Mutations in a minibinder against a DUF600 family protein

The target is a DUF600 family protein from Bacillales.

Target sequence: MSFENELNELYKQIAQQVNDLIPIEWSDFYFNGEVKDKEGGVFFFFTPIGSNEPVYSHDIPDIYSIDESVYDEEIHKLFELTVKLQQVFIDNDQEPWFSVTLLLNALGKLNVHFDYSNWHDSEFGPAARIEYFEYKYVSQNKEQLDLDLIERMKKFEEK

Starting binder sequence: RQRDVAELLQAAIDVIMEAFPDNKEILELLEAVDKSIDDGVDFDALQELYKAFQKAGSGSSRDRQKVQRIFNKLFRKLRRLQ

Backbone model:
Amino acid sequence: MSFENELNELYKQIAQQVNDLIPIEWSDFYFNGEVKDKEGGVFFFFTPIGSNEPVYSHDIPDIYSIDESVYDEEIHKLFELTVKLQQVFIDNDQEPWFSVTLLLNALGKLNVHFDYSNWHDSEFGPAARIEYFEYKYVSQNKEQLDLDLIERMKKFEEK
Amino acid sequence: RQRDVAELLQAAIDVIMEAFPDNKEILELLEAVDKSIDDGVDFDALQELYKAFQKAGSGSSRDRQKVQRIFNKLFRKLRRLQ
Repeated sequence: MSFENELNELYKQIAQQVNDLIPIEWSDFYFNGEVKDKEGGVFFFFTPIGSNEPVYSHDIPDIYSIDESVYDEEIHKLFELTVKLQQVFIDNDQEPWFSVTLLLNALGKLNVHFDYSNWHDSEFGPAARIEYFEYKYVSQNKEQLDLDLIERMKKFEEK
Repeated sequence: RQRDVAELLQAAIDVIMEAFPDNKEILELLEAVDKSIDDGVDFDALQELYKAFQKAGSGSSRDRQKVQRIFNKLFRKLRRLQ
């Protein structure tokens, strides 16, 4: 299987797993996965049908009364797919990214981005990285965001 | 809202104690954080606990990710309380 074909297969599997995690009808999702040395994590946001308010993935068990152990298992499968995706880059002599972003909009268009910045060793912890992700891809109302922090993160990313 | 944070913090403490039962530094930080629940969340102690968790490197990949998810929810809730 070619490099491109392996990537496309994993994009489909990740999107399917995100869909399997969402318990209601949705129009858009915004997925992020971070991997360093086979460690890391995933999260996503999704927009329910008929809403303009995205839902944070790790609030799903609370909002929809999903068993935490069931959610933990399903989100771990999503992380394992993300690790496999990075491994395909490694197996094909490509520089491993730190994070991957998959954006699926209401028209079914998939956009994929890779981030090679060393966020793991940076001053910017998980809360900051989620806020930066929201700024870049998710939030339609940026006034609640810490714009000074976001500017510092932009500069870090440009290095 | 403070009650929601306290519940989530207690969940984090429980998972961390199960994942790192013999790590003295983490256990000492857990005691400091546990004491602060009644007086309000001590953000500095929570950050030190999180830094110690990131440094430890032990525990299964699954346990570490569960702990990380709890911290992500907790820090996100704390940001929204501002």

Nothing here is measured in the laboratory; both the structures and the effect of each mutation are computed predictions.

The first mutant, R80D, is predicted to be tolerated, with no clear gain. Position 80 lies near the end of the binder's fourth helix, where neither arginine nor aspartate holds a lasting contact with the target, which probably explains why reversing the charge matters little. The starting design remains the current lead.

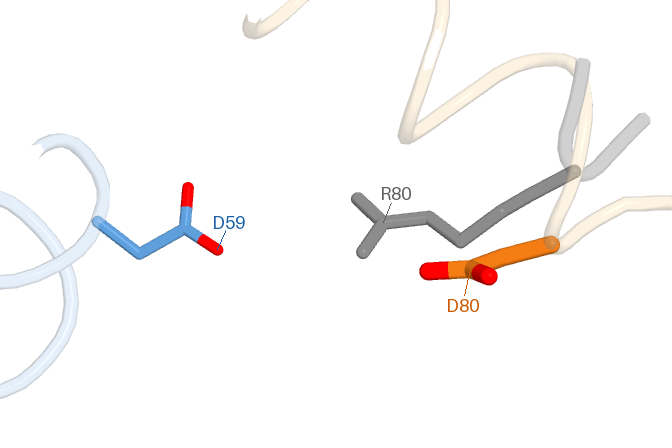
R80D near target D59, with the old side chain in gray, the new one in orange and target residues in blue. These views use one predicted model apiece and draw its polar contacts as dashes; a bond that most other predictions lack is treated as absent in the text.

R69T is predicted to be severely damaging. This arginine, also on the fourth helix, rests against the target's H58, D72 and I75 and forms a salt bridge with D72. Threonine is short and uncharged, so it presumably cannot supply either interaction. No reliable bound arrangement emerges, and the mutation is dropped.

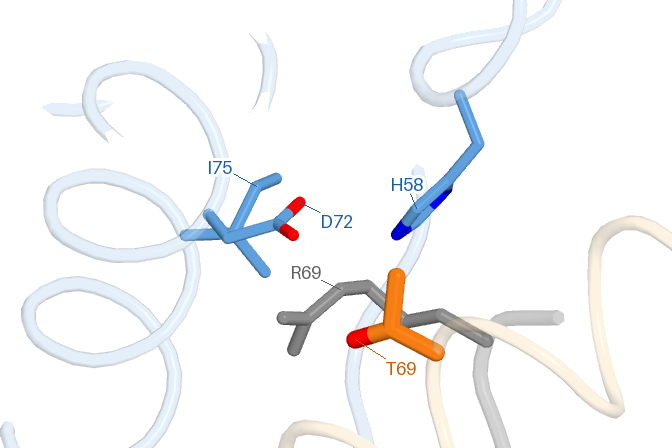
R69T with target H58, D72 and I75.

The calculation disfavors R64M. Methionine still lies against the target's E39 but cannot form the salt bridge that arginine makes there, and the binder's K66 also loses its salt bridge to target D72. A neutral side chain seems a poorer neighbor for the glutamate, so R64 stays.

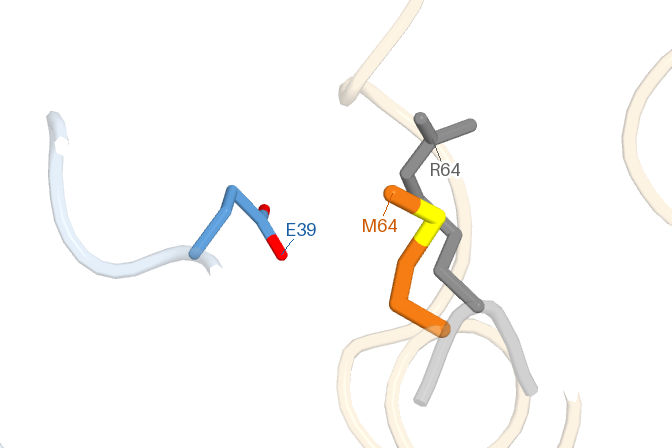
R64M beside target E39.

N72G/R79K leaves predicted binding about the same. The binder's N72 packs against target I130, while its R79 pairs with target E131 and hydrogen-bonds to the backbone of A127. Glycine and lysine only graze the target. New salt bridges from the binder's R3 to target D62 and E68 may compensate, but neither mutation is kept.

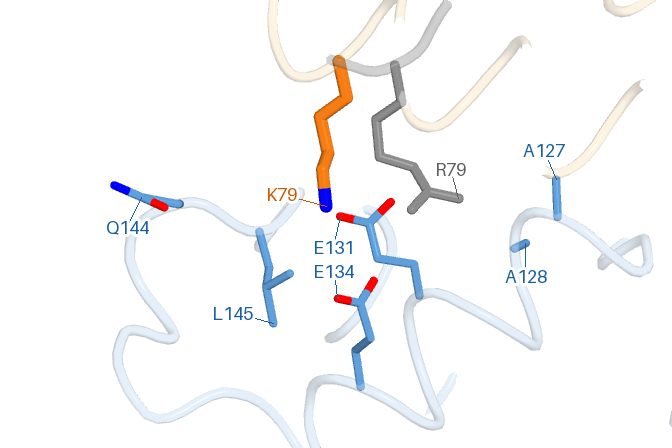
R79K with target A127, A128, E131, E134, Q144 and L145.

R69E is expected to hurt. Glutamate gives up arginine's contacts with target H58, D72 and I75, and instead packs against and hydrogen-bonds to target H76 as the binder shifts position. Repulsion from D72 may contribute, although the contacts do not explain why this charge reversal costs less than threonine. The current lead is unchanged.

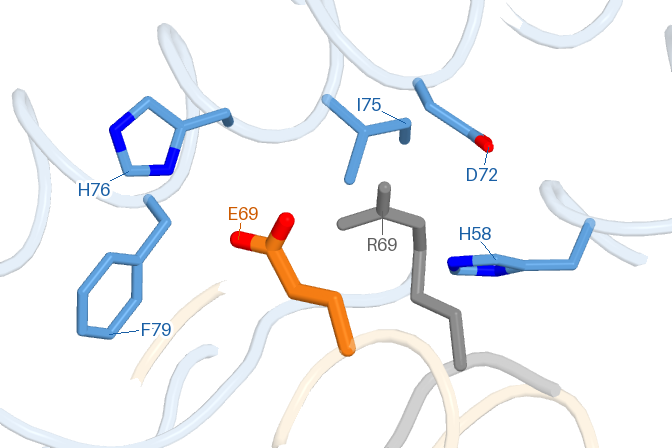
R69E among target H58, D72, I75, H76 and F79.

Y50F/R76M is predicted to be tolerated. On the binder's third helix, phenylalanine covers target P126 as tyrosine does. On the fourth, methionine keeps arginine's packing against target F45 and Y56 and adds I130, but loses the salt bridge to E134. The extra packing, or a new salt bridge between binder R80 and target D59, may offset that loss. The pair is not carried forward.

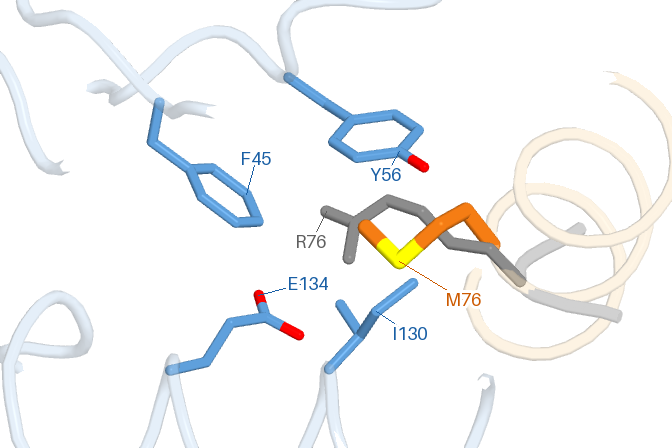
R76M with target F45, Y56, I130 and E134.

R64K makes no appreciable difference to the prediction. Lysine has no persistent contact with the target, so the salt bridge to target E39 appears dispensable. Set beside the methionine result, this suggests that a positive charge near E39 matters more than a fixed pairing. The current lead keeps arginine.

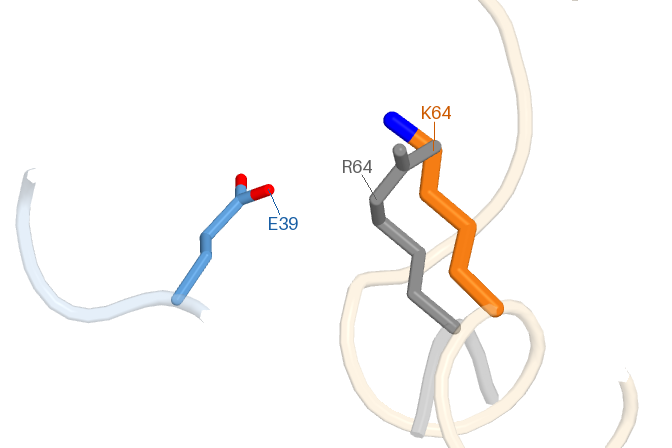
R64K beside target E39.

The Q68R mutant is predicted to bind more tightly. Glutamine, on the fourth helix, only brushes target P126, whereas arginine lies across G40 and G41 of a target strand and forms a salt bridge with E34. Glycines leave the backbone exposed for a long side chain to rest on, and these gains apparently outweigh the like charge of target R129 nearby. Binder R3 and R80 also gain salt bridges, to target D62 and E134 respectively. This mutant becomes the current lead.

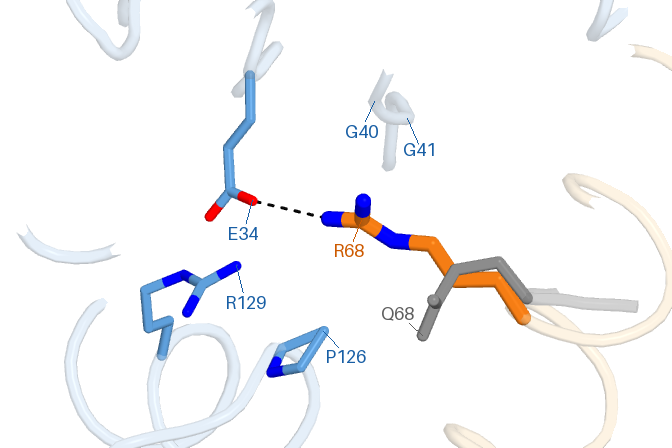
Q68R with target E34, G40, G41, P126 and R129.

Q47E/N72Q is predicted to bind worse than the new lead. Position 47, on the third helix, goes from no stable contact to glancing ones with target G125, A127 and A128. Glutamine at 72 retains the packing on target I130 and adds packing and a hydrogen bond with H58, yet the salt bridges just gained by binder R3 and R80 disappear. The loss cannot be assigned to either mutation alone, and both are discarded.

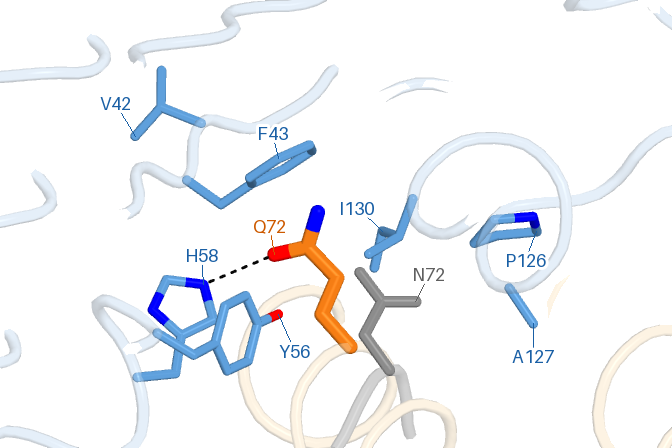
N72Q with target V42, F43, Y56, H58, P126, A127 and I130.

The calculation favors S61W/K66S, both on the fourth helix. Serine at 61 hardly reaches the target, while tryptophan spreads over target I75, H76 and F79 and hydrogen-bonds to the backbone of G40. At 66, lysine's packing and salt bridge with target D72 give way to a serine hydrogen bond, and binder R68 lets go of target E34 and G40. Covering a largely nonpolar patch with a broad ring is a plausible source of the gain, though the two mutations are not tested separately. Both join Q68R in the current lead.

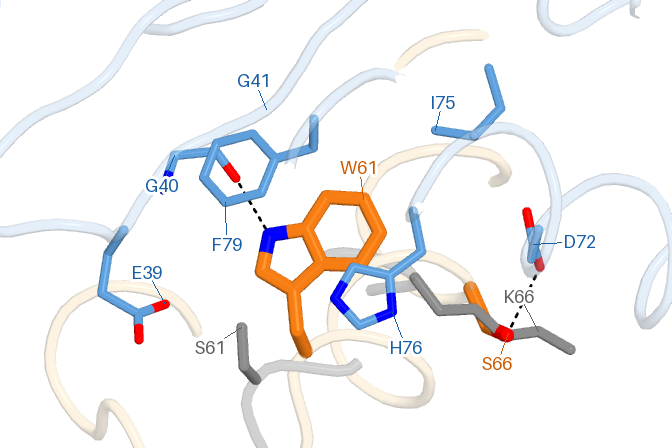
S61W/K66S with target E39, G40, G41, D72, I75, H76 and F79.

With R76Y, the binder is predicted to bind much more weakly. Tyrosine packs against target F45, Y56 and I130 but cannot replace the salt bridge to E134. The binder shifts, and its first three residues lose contacts with target D62 and I63. In this design, nonpolar contact at 76 seems insufficient to hold the binder in place, and arginine is retained.

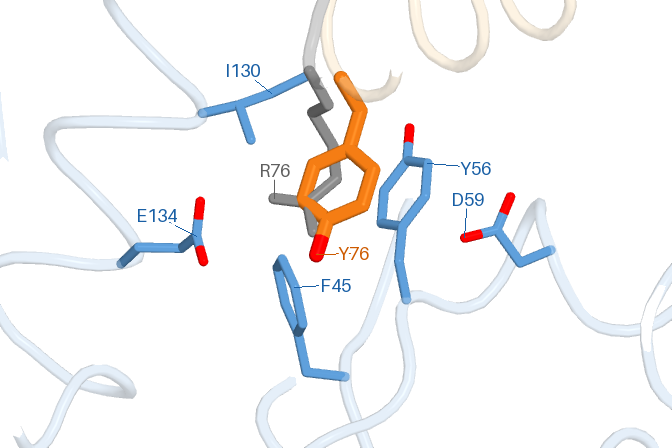
R76Y with target F45, Y56, D59, I130 and E134.

R69K is expected to hurt greatly. In the current lead, R69 packs against target H58, E68 and Y71 and forms salt bridges with E68 and D72. Lysine preserves the charge, yet no credible complex is obtained and the mutation is rejected. The site probably needs arginine's broad, flat guanidinium group, which can engage neighboring carboxylates together.

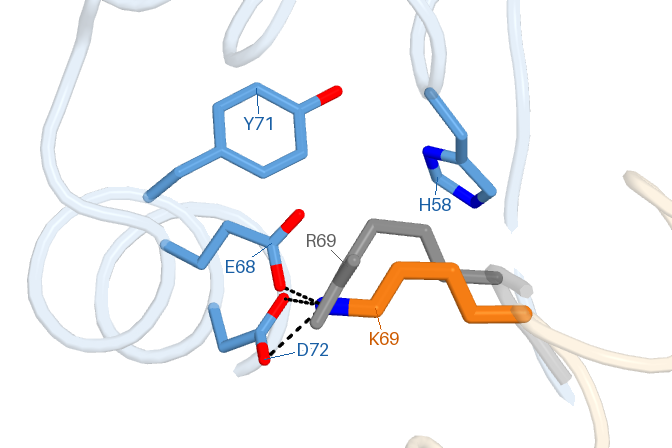
R69K with target H58, E68, Y71 and D72.

The calculation strongly disfavors K73R. One helical turn beyond position 69, the binder's lysine lies against target H58 and pairs with D59 and D62. With arginine, the binder has no dependable placement on the target. The bulkier tip may not fit here, although there is no trustworthy structure to show this. Lysine stays.

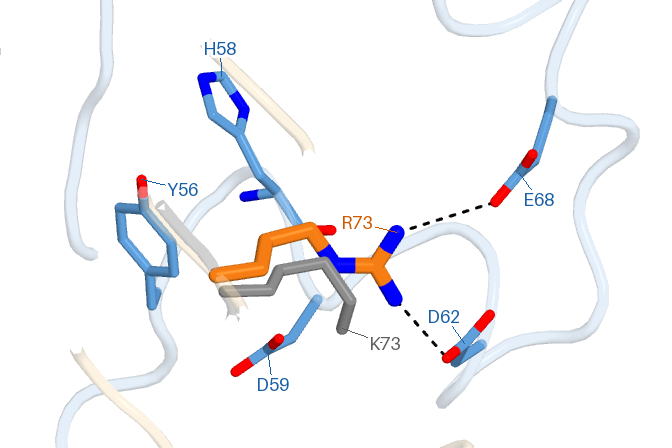
K73R with target Y56, H58, D59, D62 and E68.

R69F is predicted to be highly damaging. Phenylalanine retains the packing against target H58, E68 and Y71 and adds I75, but forms neither of the salt bridges to E68 and D72. Binder W61 also loses its contacts with target G40 and I75. Filling the space is apparently no substitute for pairing with the acids, and the current lead stands.

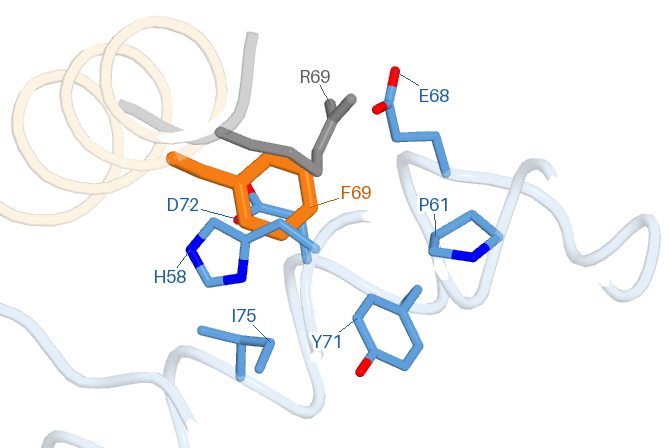
R69F with target H58, P61, E68, Y71, D72 and I75.

R76M, now made alone in the current lead, is predicted to bind far worse. Like tyrosine, methionine contacts target F45, Y56 and I130 without the salt bridge to E134, and the binder shifts so that its N-terminal contacts with target D62 and I63 are lost. The same mutation is tolerated alongside Y50F in the starting design, so its cost appears to depend on the rest of the binder. It is not kept.

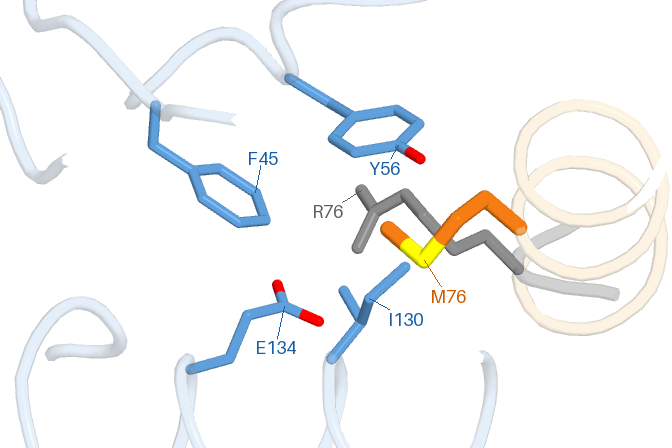
R76M with target F45, Y56, I130 and E134.

Q65I is predicted to be advantageous. Glutamine, on the fourth helix, hydrogen-bonds to target D72 and packs against D72 and I75. Isoleucine gives up the hydrogen bond but keeps the packing and extends it to target H76, suggesting that this spot suits a compact nonpolar side chain. Binder W61 moves away from target G40, I75 and F79 to lie on E73 and H76, while binder R68 returns to target G40. The mutation is carried forward.

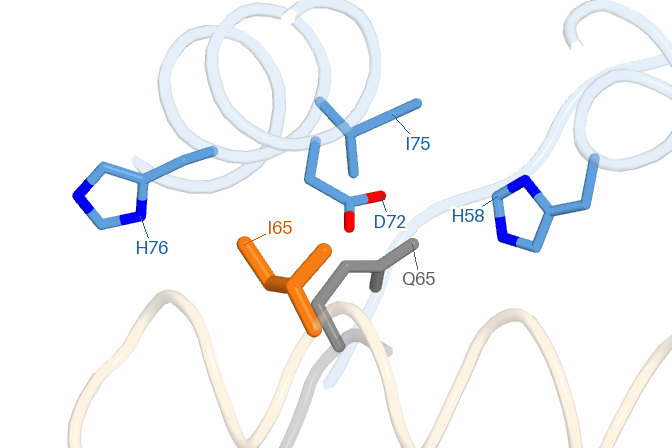
Q65I with target H58, D72, I75 and H76.

The best design overall is therefore S61W/Q65I/K66S/Q68R, which is predicted to bind far better than the starting design, through a confidently modelled interface.

Final binder sequence: RQRDVAELLQAAIDVIMEAFPDNKEILELLEAVDKSIDDGVDFDALQELYKAFQKAGSGSWRDRISVRRIFNKLFRKLRRLQ

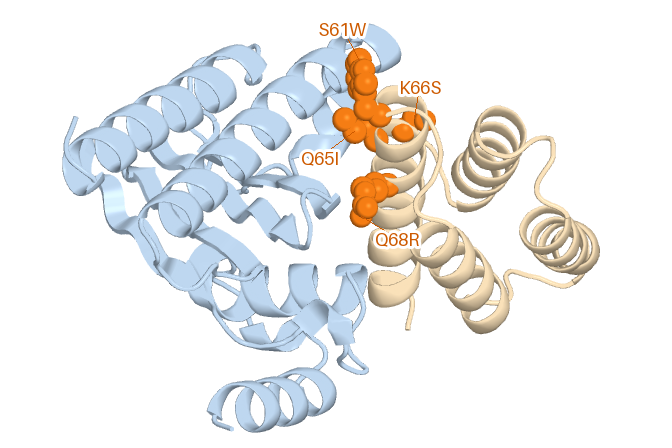
The final complex, with the target in pale blue, the binder in pale orange and side chains that differ from the start as orange spheres.

The predictions favor a binder that meets this acidic surface with a positively charged helix, with particular side chains at its center. Binder position 69 needs arginine for target E68 and D72, and position 73 needs lysine for target D59 and D62; both also rest on target H58. In the improved designs, position 76 calls for arginine, which combines packing on target F45 and Y56 with a salt bridge to E134.

Toward the start of the helix, the calculation favors arginine at 68 beside the target's glycine-bearing strand, arginine or lysine at 64 near target E39, and isoleucine at 65 against target I75 and H76. Tryptophan at 61 is favored together with serine at 66. Positions 72, 79 and 80 look more permissive, at least in the starting design. The predictions argue against replacing R69 or R76 with nonpolar residues, shortening or reversing the charge of R69, placing methionine at 64, and treating lysine and arginine as interchangeable at 69 and 73.